# Reshaping a minibinder against the ribonuclease VapC

The target is bacterial VapC: MPNSIVCVDASYVLRLLGSASPEAAPVQMWVESHEQGKIAVAPGLLYYEVVNALHRYVVKGQLTAAEARQLLELALDLEIELHSELDIHHQAFRMAEELALPAAYDAHYLALAKRLGAELWTADQRLARVASTVVDIVVVP

The starting design is a 68-residue minibinder: MSIAFLRLLFDLLKAAKKGNKKFLLTFKVNGKWGKIKLPRGNKEVVEKYVKKFREVDSVEYVEAEEIN

The two are predicted to dock like this:
């Protein structure tokens, strides 16, 4: 009865939403997570980052406002469980210091993944190189 | 892939959780072939969504087959 949990960050979610084909790795990983009965989790900051990224695509003329609204609705419907417990911030600060991260945002994803024993799905290769000794990380192309 | 395609795919994943058969869906989307293994489903639900996928402009082909 494994209750598998996977942690996802904004870069993974944006790769999923921007995938060009059904064969894209983020799509295949998302489908396979349902086969395995996994629960996707993320820190409460996830949708702050997703909204910001979609808005910037609109500002740059890469999406219309209507397209960005539809993508946001799709992202919100992914049923990602958001975790916002205050004590995670202490762990994130400590991890950012230990890993010498240039900013602490990523450390929240790492802290949550570590707390839950979950692997982290990300598109950020640099994060994986720095943090793979502490958290199991899967990088999508 | 269009937003409509992804919405239908994610809806199918949610609707299929109650099935007991595995299906392989074969798609051609914007000229690119791809396969999606549906871990749970039943024939009625899968056929419903295959019809919906056919209405999406970017989907040039979709068929489903039961697999073991």
């Amino acid at each position: 009865m494994p209750n598998s949990i996977v942690c996802v960050d904004a870069s993974y979610v944006l790769r999923l939403l921007g995938s060009a084909s059904p064969e894209a790795a983020p799509v295949q990983m998302w489908v396979e997570s349902h086969e395995q009965g996994k629960i996707a989790v993320a820190p409460g900051l996830l949708y702050y980052e997703v909204v910001n990224a979609l808005h910037r695509y609109v500002v740059k003329g890469q999406l219309t406002a209507a397209e960005a609204r539809q993508l946001l609705e799709l992202a919100l419907d992914l049923e990602i469980e958001l975790h916002s417990e205050l004590d995670i911030h202490h762990q994130a600060f400590r991890m950012a210091e230990e890993l010498a991260l240039p900013a602490a945002y990523d450390a929240h994803y790492l802290a949550l993944a570590k707390r839950l024993g979950a692997e982290l799905w990300t598109a950020d290769q640099r994060l994986a190189r720095v943090a793979s000794t502490v958290v199991d990380i899967v990088v999508v192309p | 892939m269009s937003i409509a395609f992804l919405r239908l795919l994610f809806d199918l994943l949610k609707a299929a959780k109650k099935g007991n058969k595995k299906f392989l869906l074969t798609f051609k989307v914007n000229g690119k072939w791809g396969k999606i293994k549906l871990p749970r489903g039943n024939k009625e639900v899968v056929e419903k969504y295959v019809k919906k996928f056919r209405e999406v402009d970017s989907v040039e082909y979709v068929e489903a087959e039961e697999i073991n």

The site on VapC combines a hydrophobic patch (Leu16, Leu17, Val27, Trp30, Val31, Leu71, Leu74, Leu78), a loop from Ser19 to Glu23, and a polar rim including His34, Glu35, Asp77 and Glu79. The binder covers it with its first helix, two strands and nearby loops. All structures and binding effects here are computed, not measured.

Each candidate makes swaps in the current lead, initially the starting design, and is compared with it.

Candidate 1. Isoleucine replaces Arg7, arginine replaces Lys14 and lysine replaces Pro39. The predicted consequence: preserved binding. The binder's helix gives up a salt bridge and a hydrogen bond to the target's Asp77, while Lys39, in a loop, gains a salt bridge to the target's Glu32 and a backbone hydrogen bond to its Glu35. These may cancel out, and the lead stays.

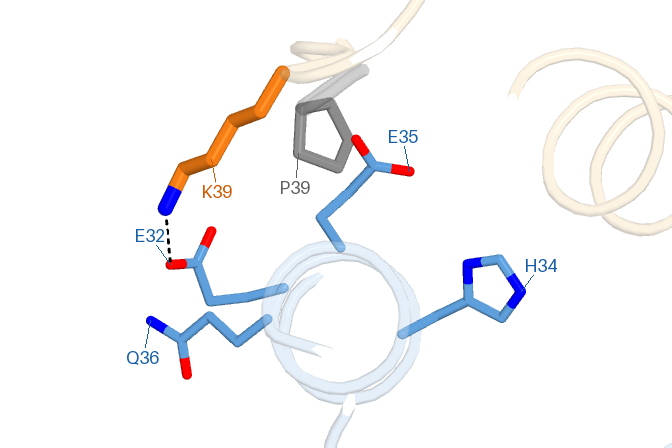
Lysine in place of Pro39 near the target's Glu32 and Glu35, with the old side chain gray, the new one orange and target residues blue. These views use one predicted model apiece and draw its polar contacts as dashes; the text counts only contacts that most of the models share.

Candidate 2. I'd call asparagine in place of both Lys14 and Lys17 a predicted loser for binding VapC. Lys14 reaches from the helix to the target's Asp77 backbone and Glu79, whereas Asn14 only grazes the target's His34, and Asn17 has no stable partner. Short, neutral side chains probably suit this acidic edge less well.

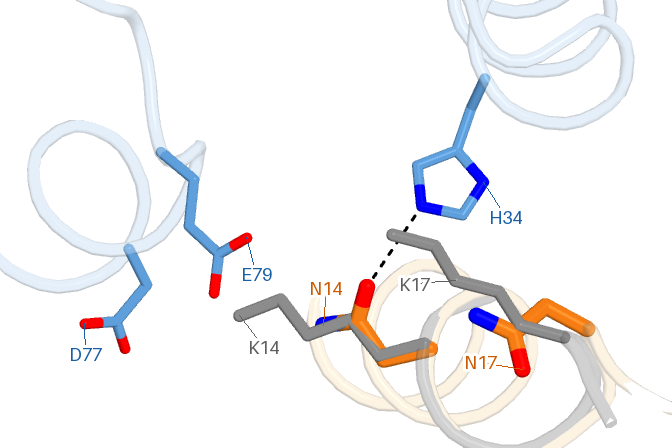
Asparagines in place of Lys14 and Lys17, with the target's His34, Asp77 and Glu79.

Candidate 3. Putting asparagine in place of Phe5 and glutamate in place of Leu13 severely compromises predicted affinity. In the lead, these helix residues rest on the target's Pro22 and on its Val31 and His34, respectively. The candidate has no reliable docking position, plausibly because polar groups are costly to bury, though either swap could be responsible.

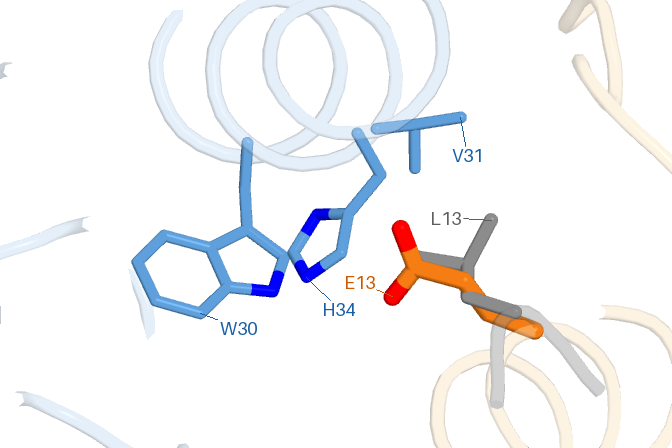
Glutamate in place of Leu13, with the target's Trp30, Val31 and His34.

Candidate 4. The computed consequence of proline in place of Leu6 and tyrosine in place of Leu9: greatly weakened binding. Leu6 normally nestles against the target's Leu17 and Leu74, while Leu9 skims its Val27 and Val31. No convincing complex emerges. Proline may disrupt the helix, and tyrosine may be too bulky.

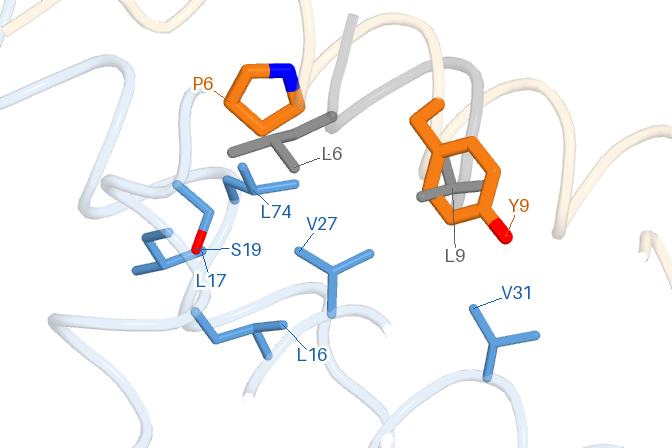
Proline in place of Leu6 and tyrosine in place of Leu9, with the target's Leu17, Val27, Val31 and Leu74.

Candidate 5. I'd call tyrosine in place of Leu9, now with threonine in place of Val29, a heavy loser for predicted binding. The placement is again uncertain. Threonine adds a hydroxyl where the binder's first strand meets the target's Pro22. Tyr9 is a suspect in two setbacks, but never appears alone.

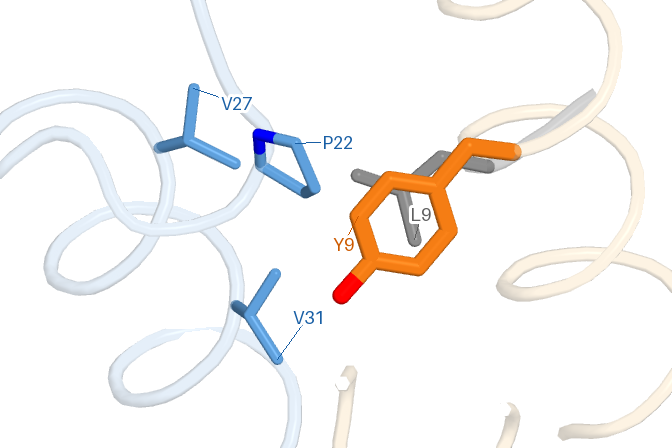
Tyrosine in place of Leu9, with the target's Pro22, Val27 and Val31.

Candidate 6. Aspartate in place of Leu13 and tyrosine in place of Phe27 sharply cut predicted affinity. With no dependable pose, the new contacts are unknown. Phe27 is another first-strand residue lying on the target's Pro22, and its added hydroxyl may fit poorly. An acid at binder position 13 also seems ill suited to the target's nonpolar Val31.

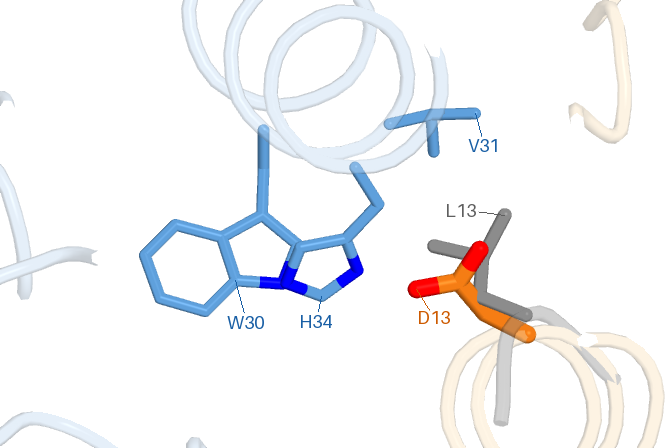
Aspartate in place of Leu13, with the target's Trp30, Val31 and His34.

Candidate 7. The expected consequence of leucine in place of Met1 and tyrosine in place of Lys32: binding holds steady. Leu1 keeps methionine's contacts along the target's Ser19 to Pro22 and adds a backbone hydrogen bond to Ser19. Tyr32, on the second strand, settles against the target's Ser21, but the binder's Phe5 slips off Pro22. Neither swap is kept.

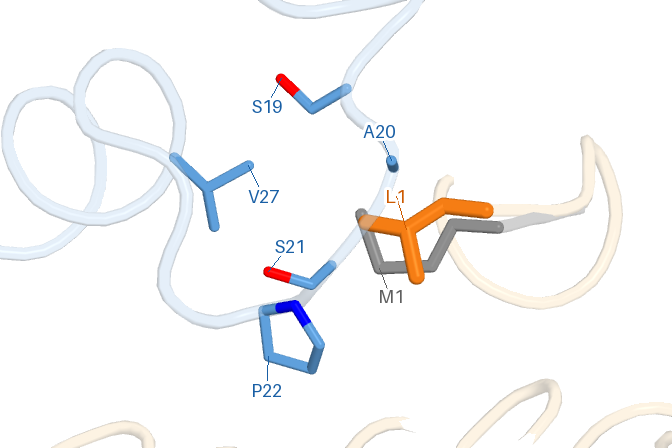
Leucine in place of Met1, with the target's Ser19, Ala20, Ser21 and Pro22.

Candidate 8. I'd call histidine in place of Phe5 and alanine in place of Ile36 a major loser for modelled binding. His5 trades packing on the target's Pro22 for a hydrogen bond to its Ala20 backbone. Ile36 spans the target's Pro22 and Val31 from the second strand, but alanine hardly reaches Val31. The polar gain apparently cannot repay the lost packing.

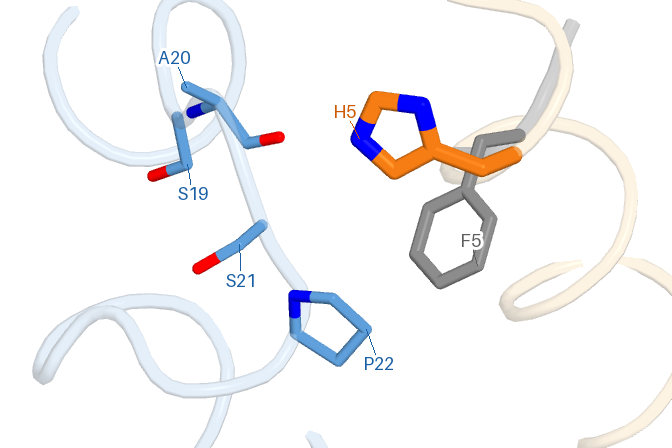
Histidine in place of Phe5, with the target's Ala20 and Pro22.

Candidate 9. Asparagine in place of Ser2 and glutamate in place of Lys35 boost predicted affinity. Ser2 has no lasting contact, while Asn2 hydrogen-bonds to the backbone of the target's Ser19 and Ala20, and the binder's Met1 shifts onto the target's Leu63, Glu67 and Leu71. Binder position 35 keeps its backbone bonds to the target's Glu23 and Gln28 despite the charge reversal. That points to the N-terminus, though neither swap is isolated. This becomes the current lead.

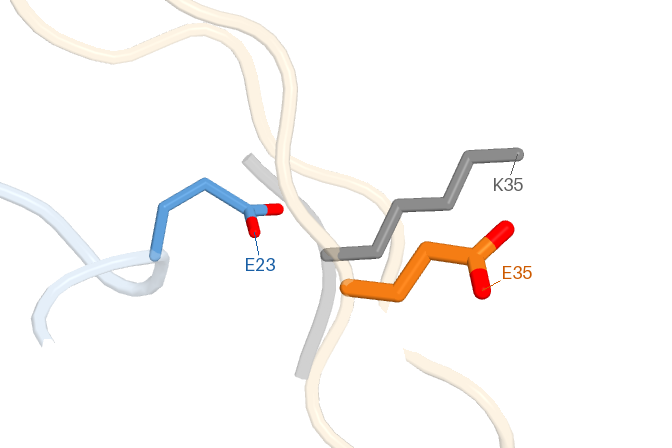
Glutamate in place of Lys35, with the target's Glu23.

Candidate 10. The predicted consequence of methionine in place of Ile3 and arginine in place of Lys17: much weaker binding. The two helix positions offer little explanation. Met3 keeps the target's Gln70 and Leu71 and adds its Glu67, while Arg17 retains the salt bridge Lys17 makes to the target's Glu79 in this lead. Nearby, however, the binder's Asn2 loses its bond to the target's Ser19, suggesting a disturbed N-terminus.

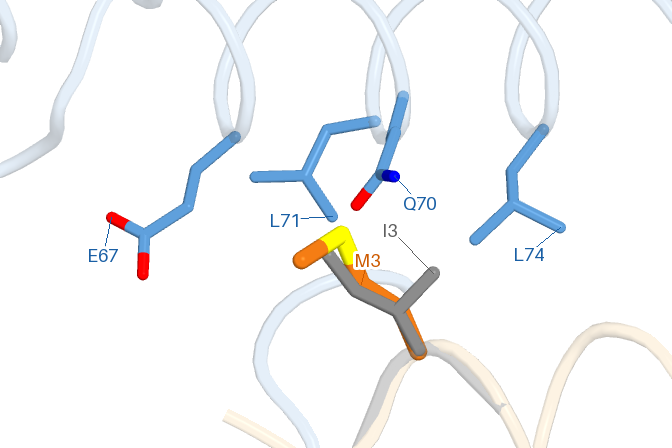
Methionine in place of Ile3, with the target's Glu67, Gln70 and Leu71.

Candidate 11. I'd call aspartate in place of Asn20 and valine in place of Lys32 neutral for predicted binding. The binder's loop position 20 has no regular contact either way, and Val32 merely brushes the target's Ser21. The binder's Arg7 loses its salt bridge to the target's Asp77 at no evident cost. The lead is unchanged.

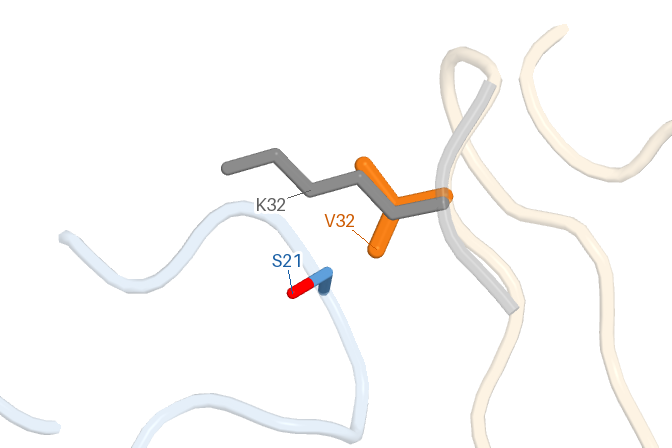
Valine in place of Lys32, with the target's Ser21.

Candidate 12. Proline in place of Met1 and glutamate in place of Pro39 raise computed affinity. Pro1 keeps the target's Leu71 and trades its Leu63 and Glu67 for Gly18. The binder's Glu39 and Arg40 both gain backbone hydrogen bonds to the target's Glu35. Removing Pro39 frees a backbone NH, which may help, though candidate 1 gains similar bonds without a net benefit. Both swaps enter the current lead.

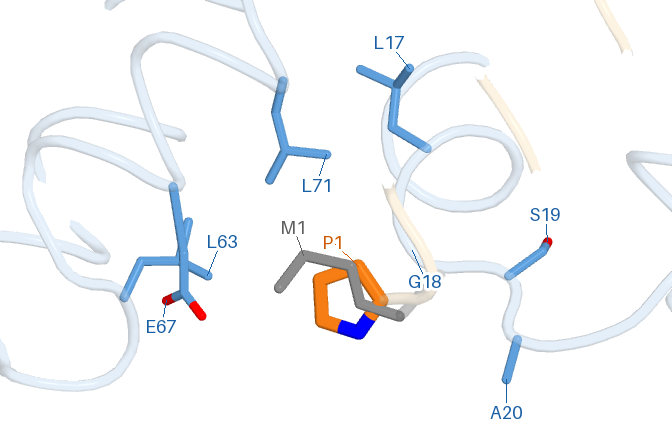
Proline in place of Met1, with the target's Gly18, Leu63, Glu67 and Leu71.

Candidate 13. Arginine replaces Lys17, valine replaces Lys32 and methionine replaces Leu38. The modelled consequence: strengthened binding. In this lead Lys17 leans on the target's His34, whereas Arg17 forms a salt bridge with its Glu79. Val32 moves that position's contact from the target's Glu23 to Ser21, and Met38, like leucine, only grazes the target's Glu35. The salt bridge is a plausible contributor, and the result makes Met3 the likelier problem in candidate 10. All three carry forward.

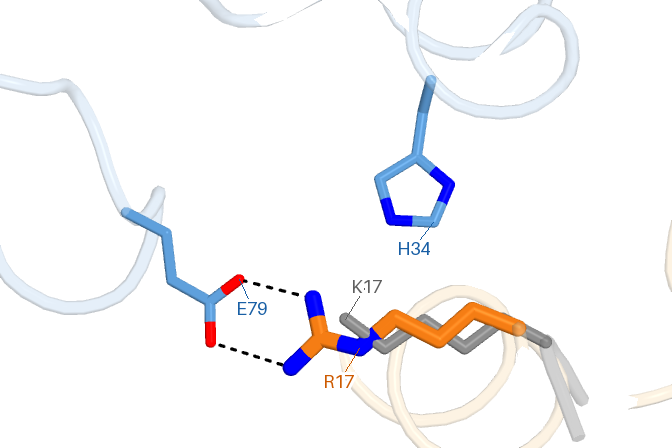
Arginine in place of Lys17, with the target's His34 and Glu79.

Candidate 14. I'd call glycine in place of Pro1, valine in place of Leu13 and alanine in place of Asn30 a big predicted loser. Gly1 lets go of the target, and the binder's Asn2 loses both hydrogen bonds. The shorter Val13 touches the target's Trp30 and Val31 but misses its His34 and Glu35, while Ala30 gives up a faint loop contact. A looser terminus and reduced reach may both matter.

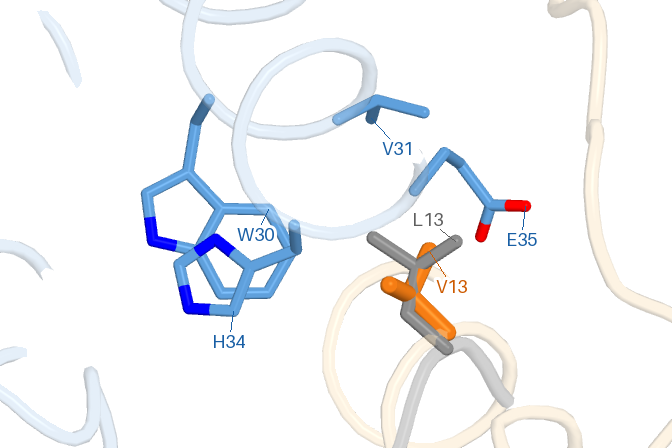
Valine in place of Leu13, with the target's Trp30, Val31, His34 and Glu35.

Candidate 15. Valine in place of Leu6 and proline in place of Arg7 badly compromise expected affinity. Val6 leaves the target's Leu17 and Leu74 for Ser19, and Pro7 keeps Leu74 but cannot pair with the target's Asp77. The binder's Pro1 contacts and Asn2's bond to the target's Ser19 also go. Both new residues favor helices less, so distortion is a reasonable guess.

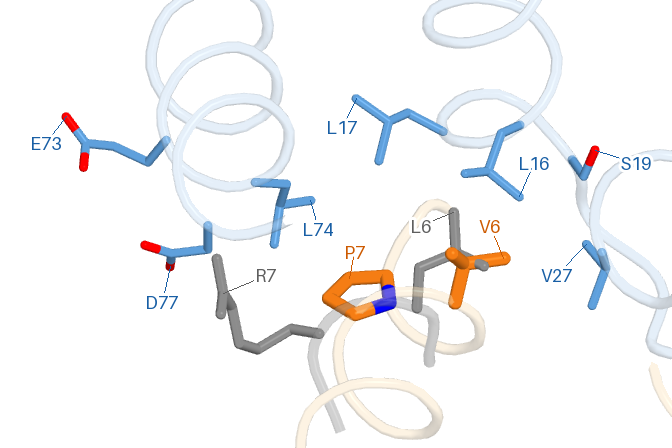
Valine in place of Leu6 and proline in place of Arg7, with the target's Leu17, Ser19, Leu74 and Asp77.

Candidate 16. The predicted consequence of lysine in place of Arg7 and tyrosine in place of Arg17: weakened binding. The salt bridges to the target's Asp77 and Glu79 both vanish, leaving Lys7 just touching the target's Leu74 and Tyr17 resting on its His34. Since candidates 1 and 11 tolerate losing the Asp77 bridge, the Glu79 bridge may matter more.

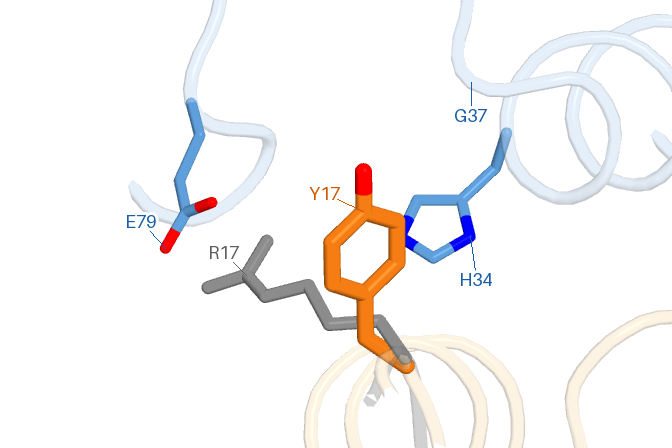
Tyrosine in place of Arg17, with the target's His34 and Glu79.

The best design is candidate 13, which combines the swaps from candidates 9, 12 and 13. It is predicted to bind far better than the start, with a confidently modelled interface: PNIAFLRLLFDLLKAARKGNKKFLLTFKVNGVWGEIKMERGNKEVVEKYVKKFREVDSVEYVEAEEIN

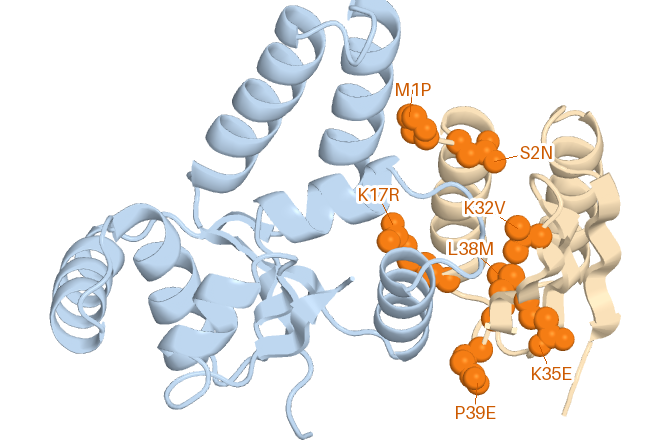
The final complex, with the target pale blue, the binder pale orange and side chains that differ from the start as orange spheres.

So what does VapC want? The predictions favor a hydrophobic helix face, with the binder's Ile3, Leu6, Phe10 and Leu13 covering the target's leucines, Trp30 and Val31, though Phe10 is never varied. They also favor nonpolar side chains at binder positions 5, 27, 29 and 36 around the target's Pro22.

At the edges, they favor the binder's Pro1 and Asn2 against the target's Gly18 to Ala20, long basic side chains at binder positions 14 and 17 facing the target's Asp77 and Glu79, and backbone hydrogen bonds from binder positions 35, 39 and 40. Binder position 32 appears flexible in its choice of side chain.

Because swaps come in groups, individual blame remains an inference. Still, the predictions argue against polar or smaller residues in the hydrophobic core, tyrosine at binder position 9, proline at 6 or 7, and changes that pull Asn2 away from the target's loop.